Engineer: The site is a helical surface where greasy side chains lie among lysines and arginines, so a binder has to cover nonpolar atoms while accommodating positive charge. The target is a bacterial RsbT co-antagonist protein RsbRD N-terminal domain-containing protein.

Target sequence: MSASRLVELARAYIEREQPRRREQAEARVLPVRKRLTVEGEFRLVHPGVLWEACQVWLEETQRFGHDIVNHVLQHPEAQAHLARTDEVESFRRFVAEWLARELREYIMPSCVGFMRERGIQVEQEVRILQHRAEMRIAQITKELLAKIYLAMRRASAAVS

Starting minibinder, 63 residues: MIIKNPEIFDAAFDEGRRVVKNGDFKDAETIEEYPPEIQRVVRKYGLTFEEADFLWDALKEER

Predicted complex (target, then binder):
Amino acid sequence: MSASRLVELARAYIEREQPRRREQAEARVLPVRKRLTVEGEFRLVHPGVLWEACQVWLEETQRFGHDIVNHVLQHPEAQAHLARTDEVESFRRFVAEWLARELREYIMPSCVGFMRERGIQVEQEVRILQHRAEMRIAQITKELLAKIYLAMRRASAAVS
Amino acid sequence: MIIKNPEIFDAAFDEGRRVVKNGDFKDAETIEEYPPEIQRVVRKYGLTFEEADFLWDALKEER
Repeated sequence: MSASRLVELARAYIEREQPRRREQAEARVLPVRKRLTVEGEFRLVHPGVLWEACQVWLEETQRFGHDIVNHVLQHPEAQAHLARTDEVESFRRFVAEWLARELREYIMPSCVGFMRERGIQVEQEVRILQHRAEMRIAQITKELLAKIYLAMRRASAAVS
Repeated sequence: MIIKNPEIFDAAFDEGRRVVKNGDFKDAETIEEYPPEIQRVVRKYGLTFEEADFLWDALKEER
């Protein structure tokens, strides 16, 4: 895998910012978590409340994804690299892989963890949730990759 | 990667941005839902469905 300065900038930003971003997401989820706790004993997980919590993590991930890409694209060192197709391709792949990992390793475990902490078994609802989250992550991925493509086109035009 | 030939895709994007109208950026899940002028660009440049989808996203993002 080729080294890419754009990817290095993205990784450094993620390492610096991710703990705080996850804290912010958890703070937004807390009111939803409290409602689920109060209701869980008599009503298994209400699908709307579970989806509402998942939306918070997805929205924060979307915001963070855009901030990561903007940070890299606006970085003073990035302009010389944005005209290089191989480096931009590595960056697009990195972003897509980062989002896939966020979904698999953070978002879905966090959502499902709500249910399991309360002893709730709603297998069908988890499958619906996962499908919806996957579709949302796919859309976020397309948005970010399009933004990167446009930046590459602008940088290439400026060099010419 | 979804772009087979970047030079062809770039030409398609350049034509697409020239022909697309400001009010046309509705969500579209199939090529048939794109504006007719964008459908013509997709056919003219032989874009795959994945390439057309990315083209449409790039046009929306530029707006």

Analyst: All structures and binding effects here are computed predictions, not experimental measurements. The binder meets the target with its first and third helices.

Engineer: The first round is E61P. In the binder's third helix, Glu61 rests against target Ala146, Lys147 and Leu150. What happens?

Analyst: The variant ranks far lower than the start and has no reliable bound model. Proline lacks a backbone NH, so it probably disturbs the end of this helix.

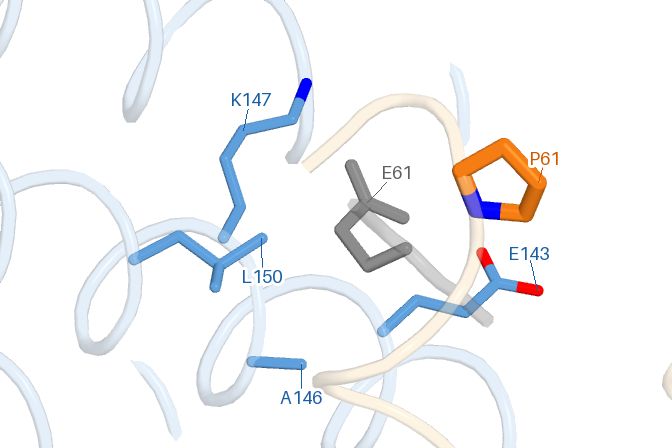
E61P overlaid on the earlier pose, with the old side chain gray, the new one orange, and target Glu143, Ala146, Lys147 and Leu150 blue. Throughout, dashed lines are the polar contacts of just the one model drawn; the description keeps to bonds found in a majority of the models.

Engineer: Next door, binder Glu62 touches target Leu150. What about E62W?

Analyst: It is predicted to weaken binding. The binder's placement becomes uncertain, so I can only suggest that the large indole fits poorly here.

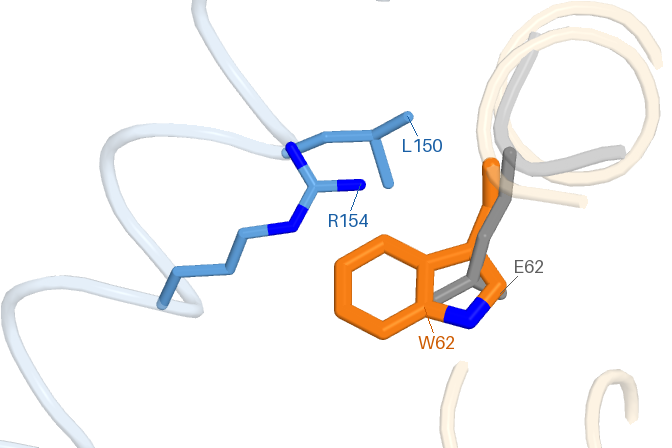
E62W overlaid on the earlier pose, near target Leu150 and Arg154.

Engineer: And E62R, at that same contact with Leu150?

Analyst: This is expected to be a much weaker binder. No dependable arrangement emerges, but a long, positive side chain may be unwelcome near target Arg154.

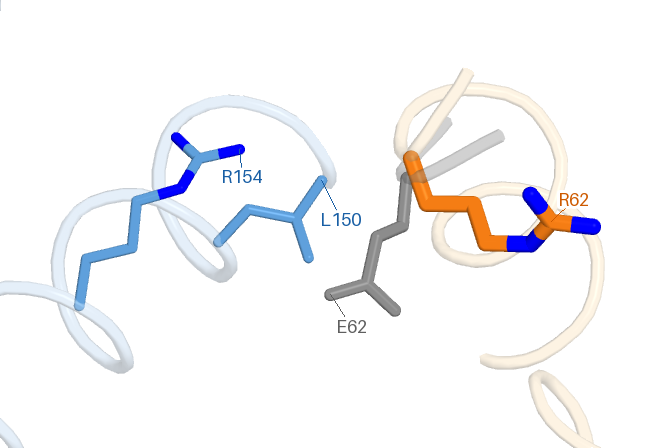
E62R beside target Leu150 and Arg154.

Engineer: Binder Ala58, also in the third helix, only grazes target Ala146, Tyr149 and Leu150. How does A58S fare?

Analyst: It ranks about the same, so the start remains the running best. Serine brushes the same residues, and its hydroxyl apparently adds little.

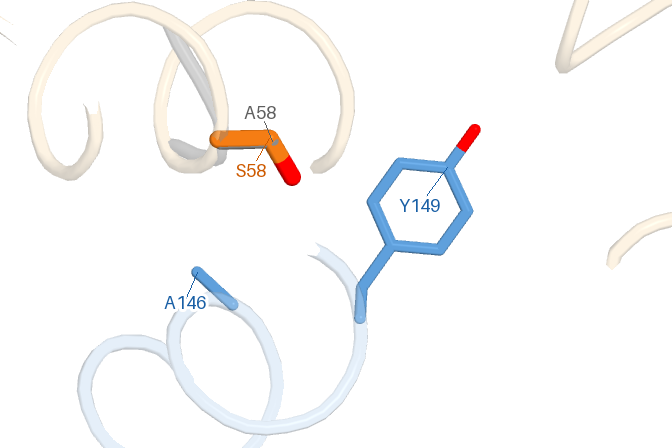
A58S with target Ala146 and Tyr149.

Engineer: Next is M1L+F54K. Binder Met1 is in a loop with no lasting target contact, while Phe54 in the third helix lies against target Leu145, Ala146 and Tyr149.

Analyst: The pair is predicted to diminish binding greatly, and leaves no trustworthy complex. Putting a charge where a ring covers a nonpolar patch is the likelier cause, though neither substitution is tested alone.

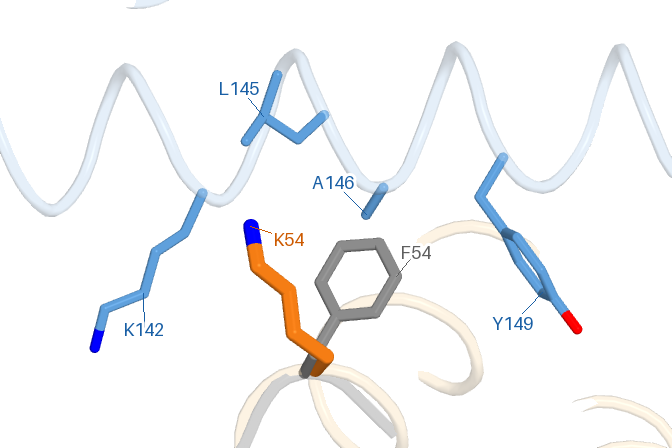
F54K overlaid on the earlier pose, with target Lys142, Leu145, Ala146 and Tyr149.

Engineer: What if E62Y replaces the binder glutamate beside target Leu150?

Analyst: That ranks far lower, with no clear bound position. Together with tryptophan and arginine, it suggests that large side chains suit position 62 poorly.

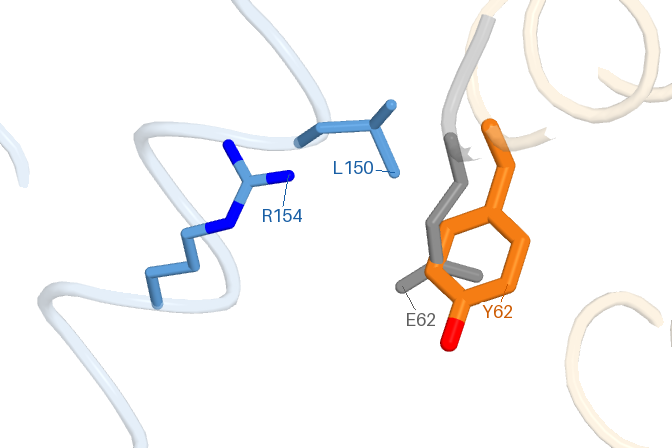
E62Y near target Leu150 and Arg154.

Engineer: Binder Asp53, in the third helix, forms a salt bridge with target Lys142. What does D53Y do?

Analyst: It is expected to reduce affinity. The new contacts are uncertain, but a neutral tyrosine cannot keep the charge pair, which may explain the loss.

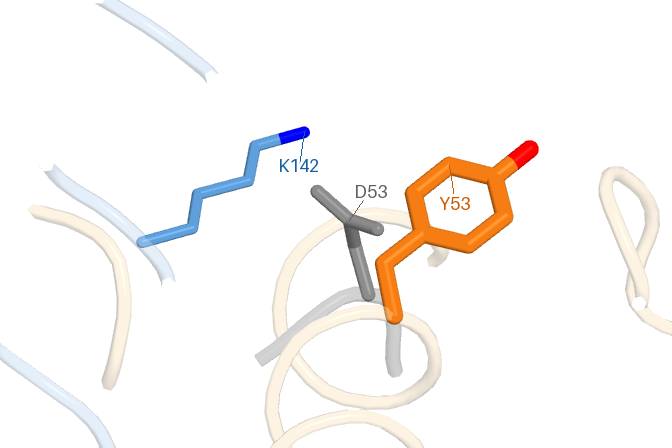
D53Y beside target Lys142.

Engineer: A58V returns to the binder alanine that skims target Ala146, Tyr149 and Leu150. How does it compare?

Analyst: It is predicted to strengthen binding and becomes the running best. Val58 now packs against all of those residues. Its extra methyl groups plausibly fill nonpolar space that alanine and serine leave open.

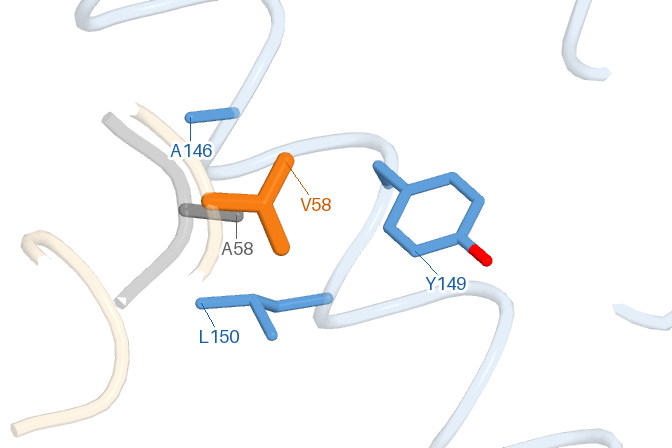
A58V among target Ala146, Tyr149 and Leu150.

Engineer: With Val58 kept, D14G changes a first-helix aspartate that pairs with target Arg153.

Analyst: The design ranks lower. Gly14 makes no persistent target contact. Losing the salt bridge probably matters, and glycine's flexibility may also loosen the helix.

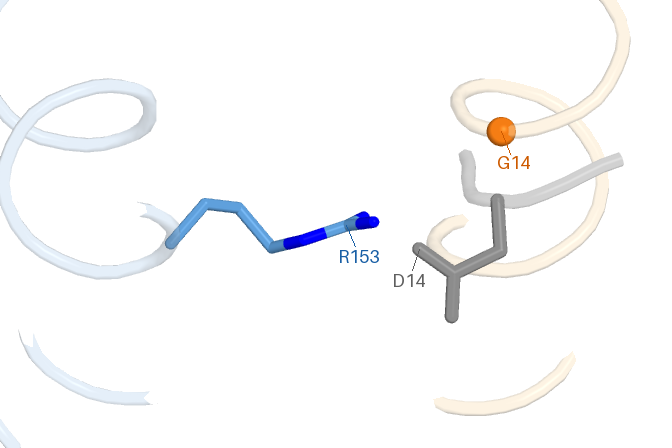
D14G with target Arg153.

Engineer: Binder Asp57 lies against target Lys142 from the third helix. What about D57I?

Analyst: It is expected to enhance affinity and joins Val58 in the running best. Ile57 touches the same lysine, so the partner alone does not explain the gain. Lysine has a hydrocarbon stem that isoleucine may cover better than aspartate does.

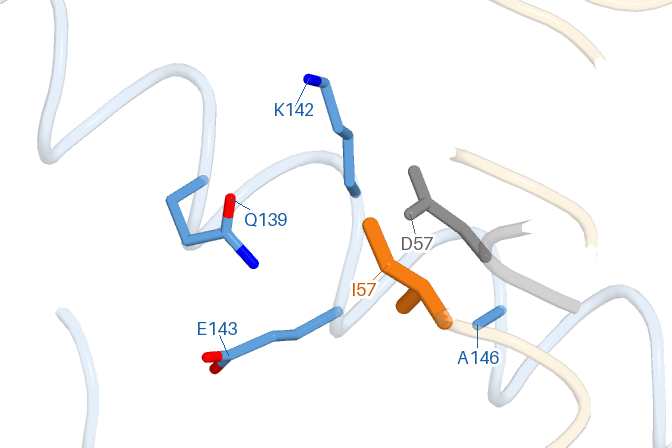
D57I with target Gln139, Lys142, Glu143 and Ala146.

Engineer: Now D27P+E61T. Binder Asp27 is a loop residue with no steady partner on the target, and Glu61 at this stage touches target Lys147 and Leu150.

Analyst: Together they are predicted to boost binding, and both are carried forward. Pro27 stays off the target and Thr61 keeps the same partners, so contacts offer no clear explanation. Proline might stiffen the loop, or the compact threonine might fit better, but the credit cannot be divided.

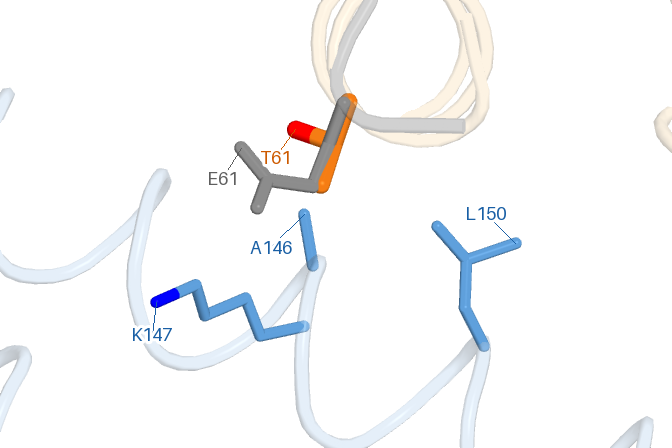
E61T with target Ala146, Lys147 and Leu150.

Engineer: What of D10G+I57L? In the binder's first helix, Asp10 hydrogen-bonds to target Tyr149 and both packs and forms a salt bridge with Arg153. Binder Ile57 leans on target Lys142.

Analyst: This is expected to be a weaker binder than the running best. Gly10 has only a backbone hydrogen bond to Arg153. Leu57 reaches target Ala146 as well as Lys142, and binder Ile3 now meets Tyr149. Those additions may fail to repay the lost aspartate interactions, although the substitutions are not separated.

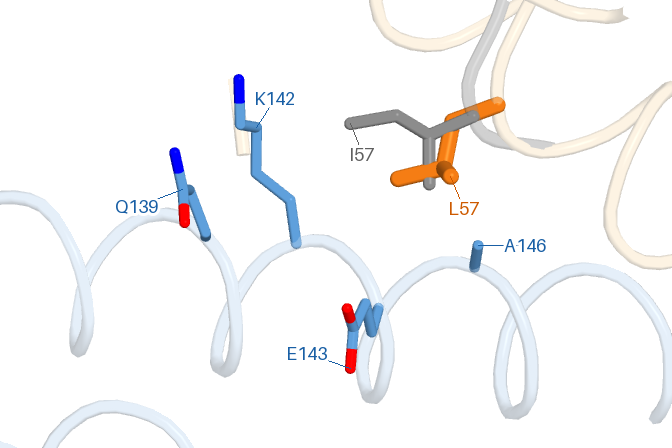
I57L with target Gln139, Lys142, Glu143 and Ala146.

Engineer: Then F13E+T61Y. Binder Phe13, in the first helix, sits against target Tyr149, Leu150 and Arg153, and Thr61 against Lys147 and Leu150.

Analyst: The combination ranks far lower, and its bound geometry is unresolved. Glutamate may bury a charge in place of aromatic packing, and tyrosine may crowd position 61. Either or both could be responsible.

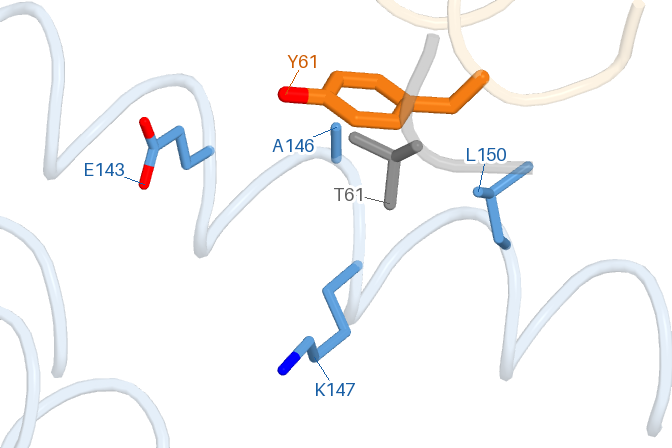
T61Y with target Glu143, Ala146, Lys147 and Leu150.

Engineer: Binder Val58 nestles against target Ala146, Tyr149 and Leu150. How does V58N do?

Analyst: It is predicted to weaken binding sharply, with no convincing placement on the target. Asparagine is near valine in size, but its amide needs hydrogen-bond partners that this patch probably lacks. The smaller serine may escape that cost by hardly entering the space.

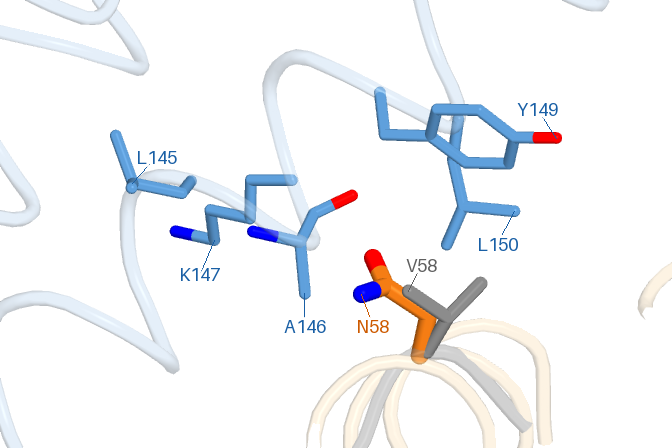
V58N overlaid on the earlier pose, with target Leu145, Ala146, Lys147, Tyr149 and Leu150.

Engineer: I2K+D24R changes binder loop residues. Ile2 lightly brushes target Lys142 and Leu145, and Asp24 has no regular contact.

Analyst: Predicted binding is essentially unchanged, and the pair is not kept. Neither new side chain holds on to the target, which suggests that Ile2's light touch contributes little.

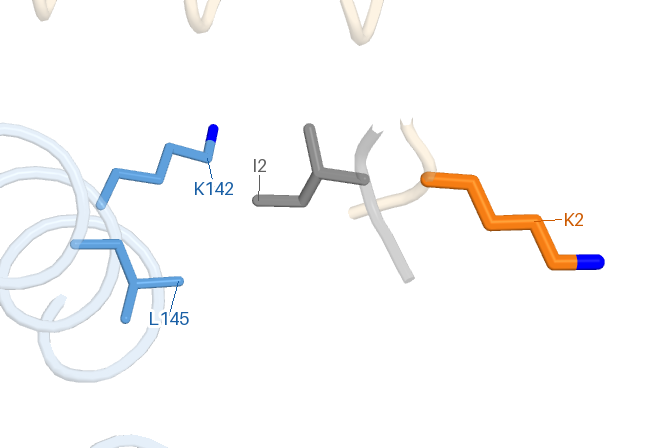
I2K near target Lys142 and Leu145.

Engineer: And I31V+E62A? Binder Ile31 is in a loop outside the interface, and Glu62 still touches target Leu150.

Analyst: It ranks about level, so the running best stands. Ala62 keeps the Leu150 contact, while binder Phe13 loses its contact with target Arg153. In this pairing the charge at position 62 seems dispensable, which fits bulk being part of the earlier trouble.

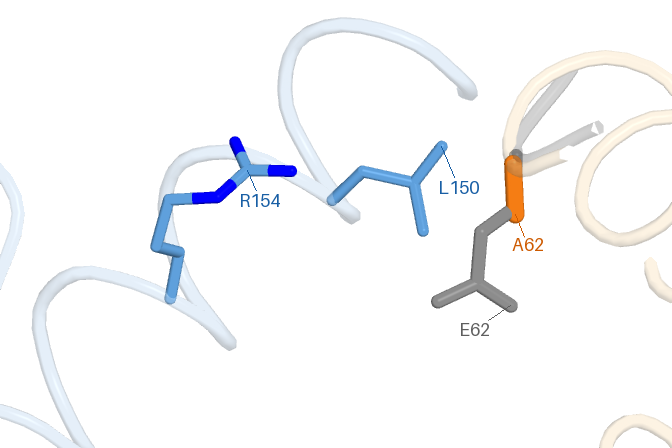
E62A with target Leu150 and Arg154.

Engineer: What does E33Q do? Glu33 is in a binder loop and makes no sustained contact with the target.

Analyst: Expected affinity stays about the same, and the substitution is left out. Gln33 also stays clear of the target, presumably too distant for the lost charge to matter.

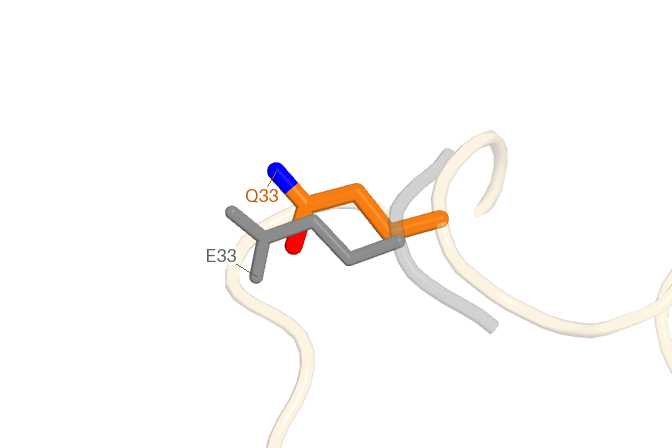
E33Q, with no target residue close enough to draw.

Engineer: Which design comes out best overall?

Analyst: The one carrying D27P+D57I+A58V+E61T. It ranks far higher than the start, and its interface is modelled with confidence.

Final sequence: MIIKNPEIFDAAFDEGRRVVKNGDFKPAETIEEYPPEIQRVVRKYGLTFEEADFLWIVLKTER

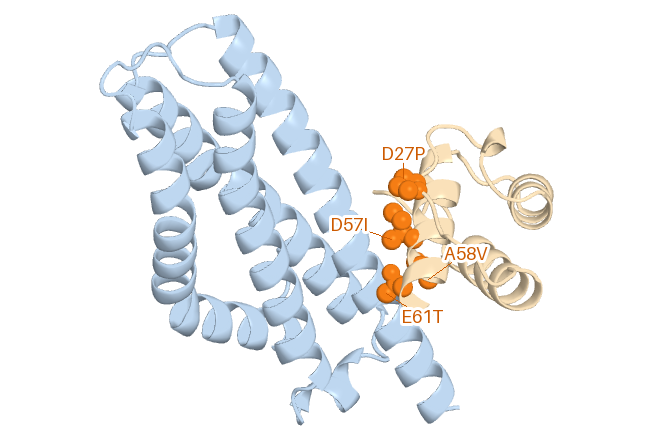
The final complex, with the target pale blue, the binder pale orange, and side chains that differ from the start as orange spheres.

Engineer: So what does this target want from a binder?

Analyst: The predictions favor a nonpolar center bordered by acidic residues. The binder's aromatic Phe9, Phe13 and Phe54, with the compact Val58, cover target Leu145, Ala146, Tyr149 and Leu150. Around them, binder Asp10 and Asp14 pair with target Arg153, and Asp53 with Lys142. That lysine takes both kinds of partner, since binder position 57 does better with isoleucine than aspartate. Binder Thr61 suits target Lys147 and Leu150, though its gain is seen only alongside Pro27.

They disfavor a polar amide at binder position 58, proline at 61, large side chains at 62, and removal of the bridging aspartates. Charges replacing Phe13 or Phe54 also look costly, although that evidence, as for Asp10, comes from paired substitutions. Changing the charge of loops away from the site makes little predicted difference.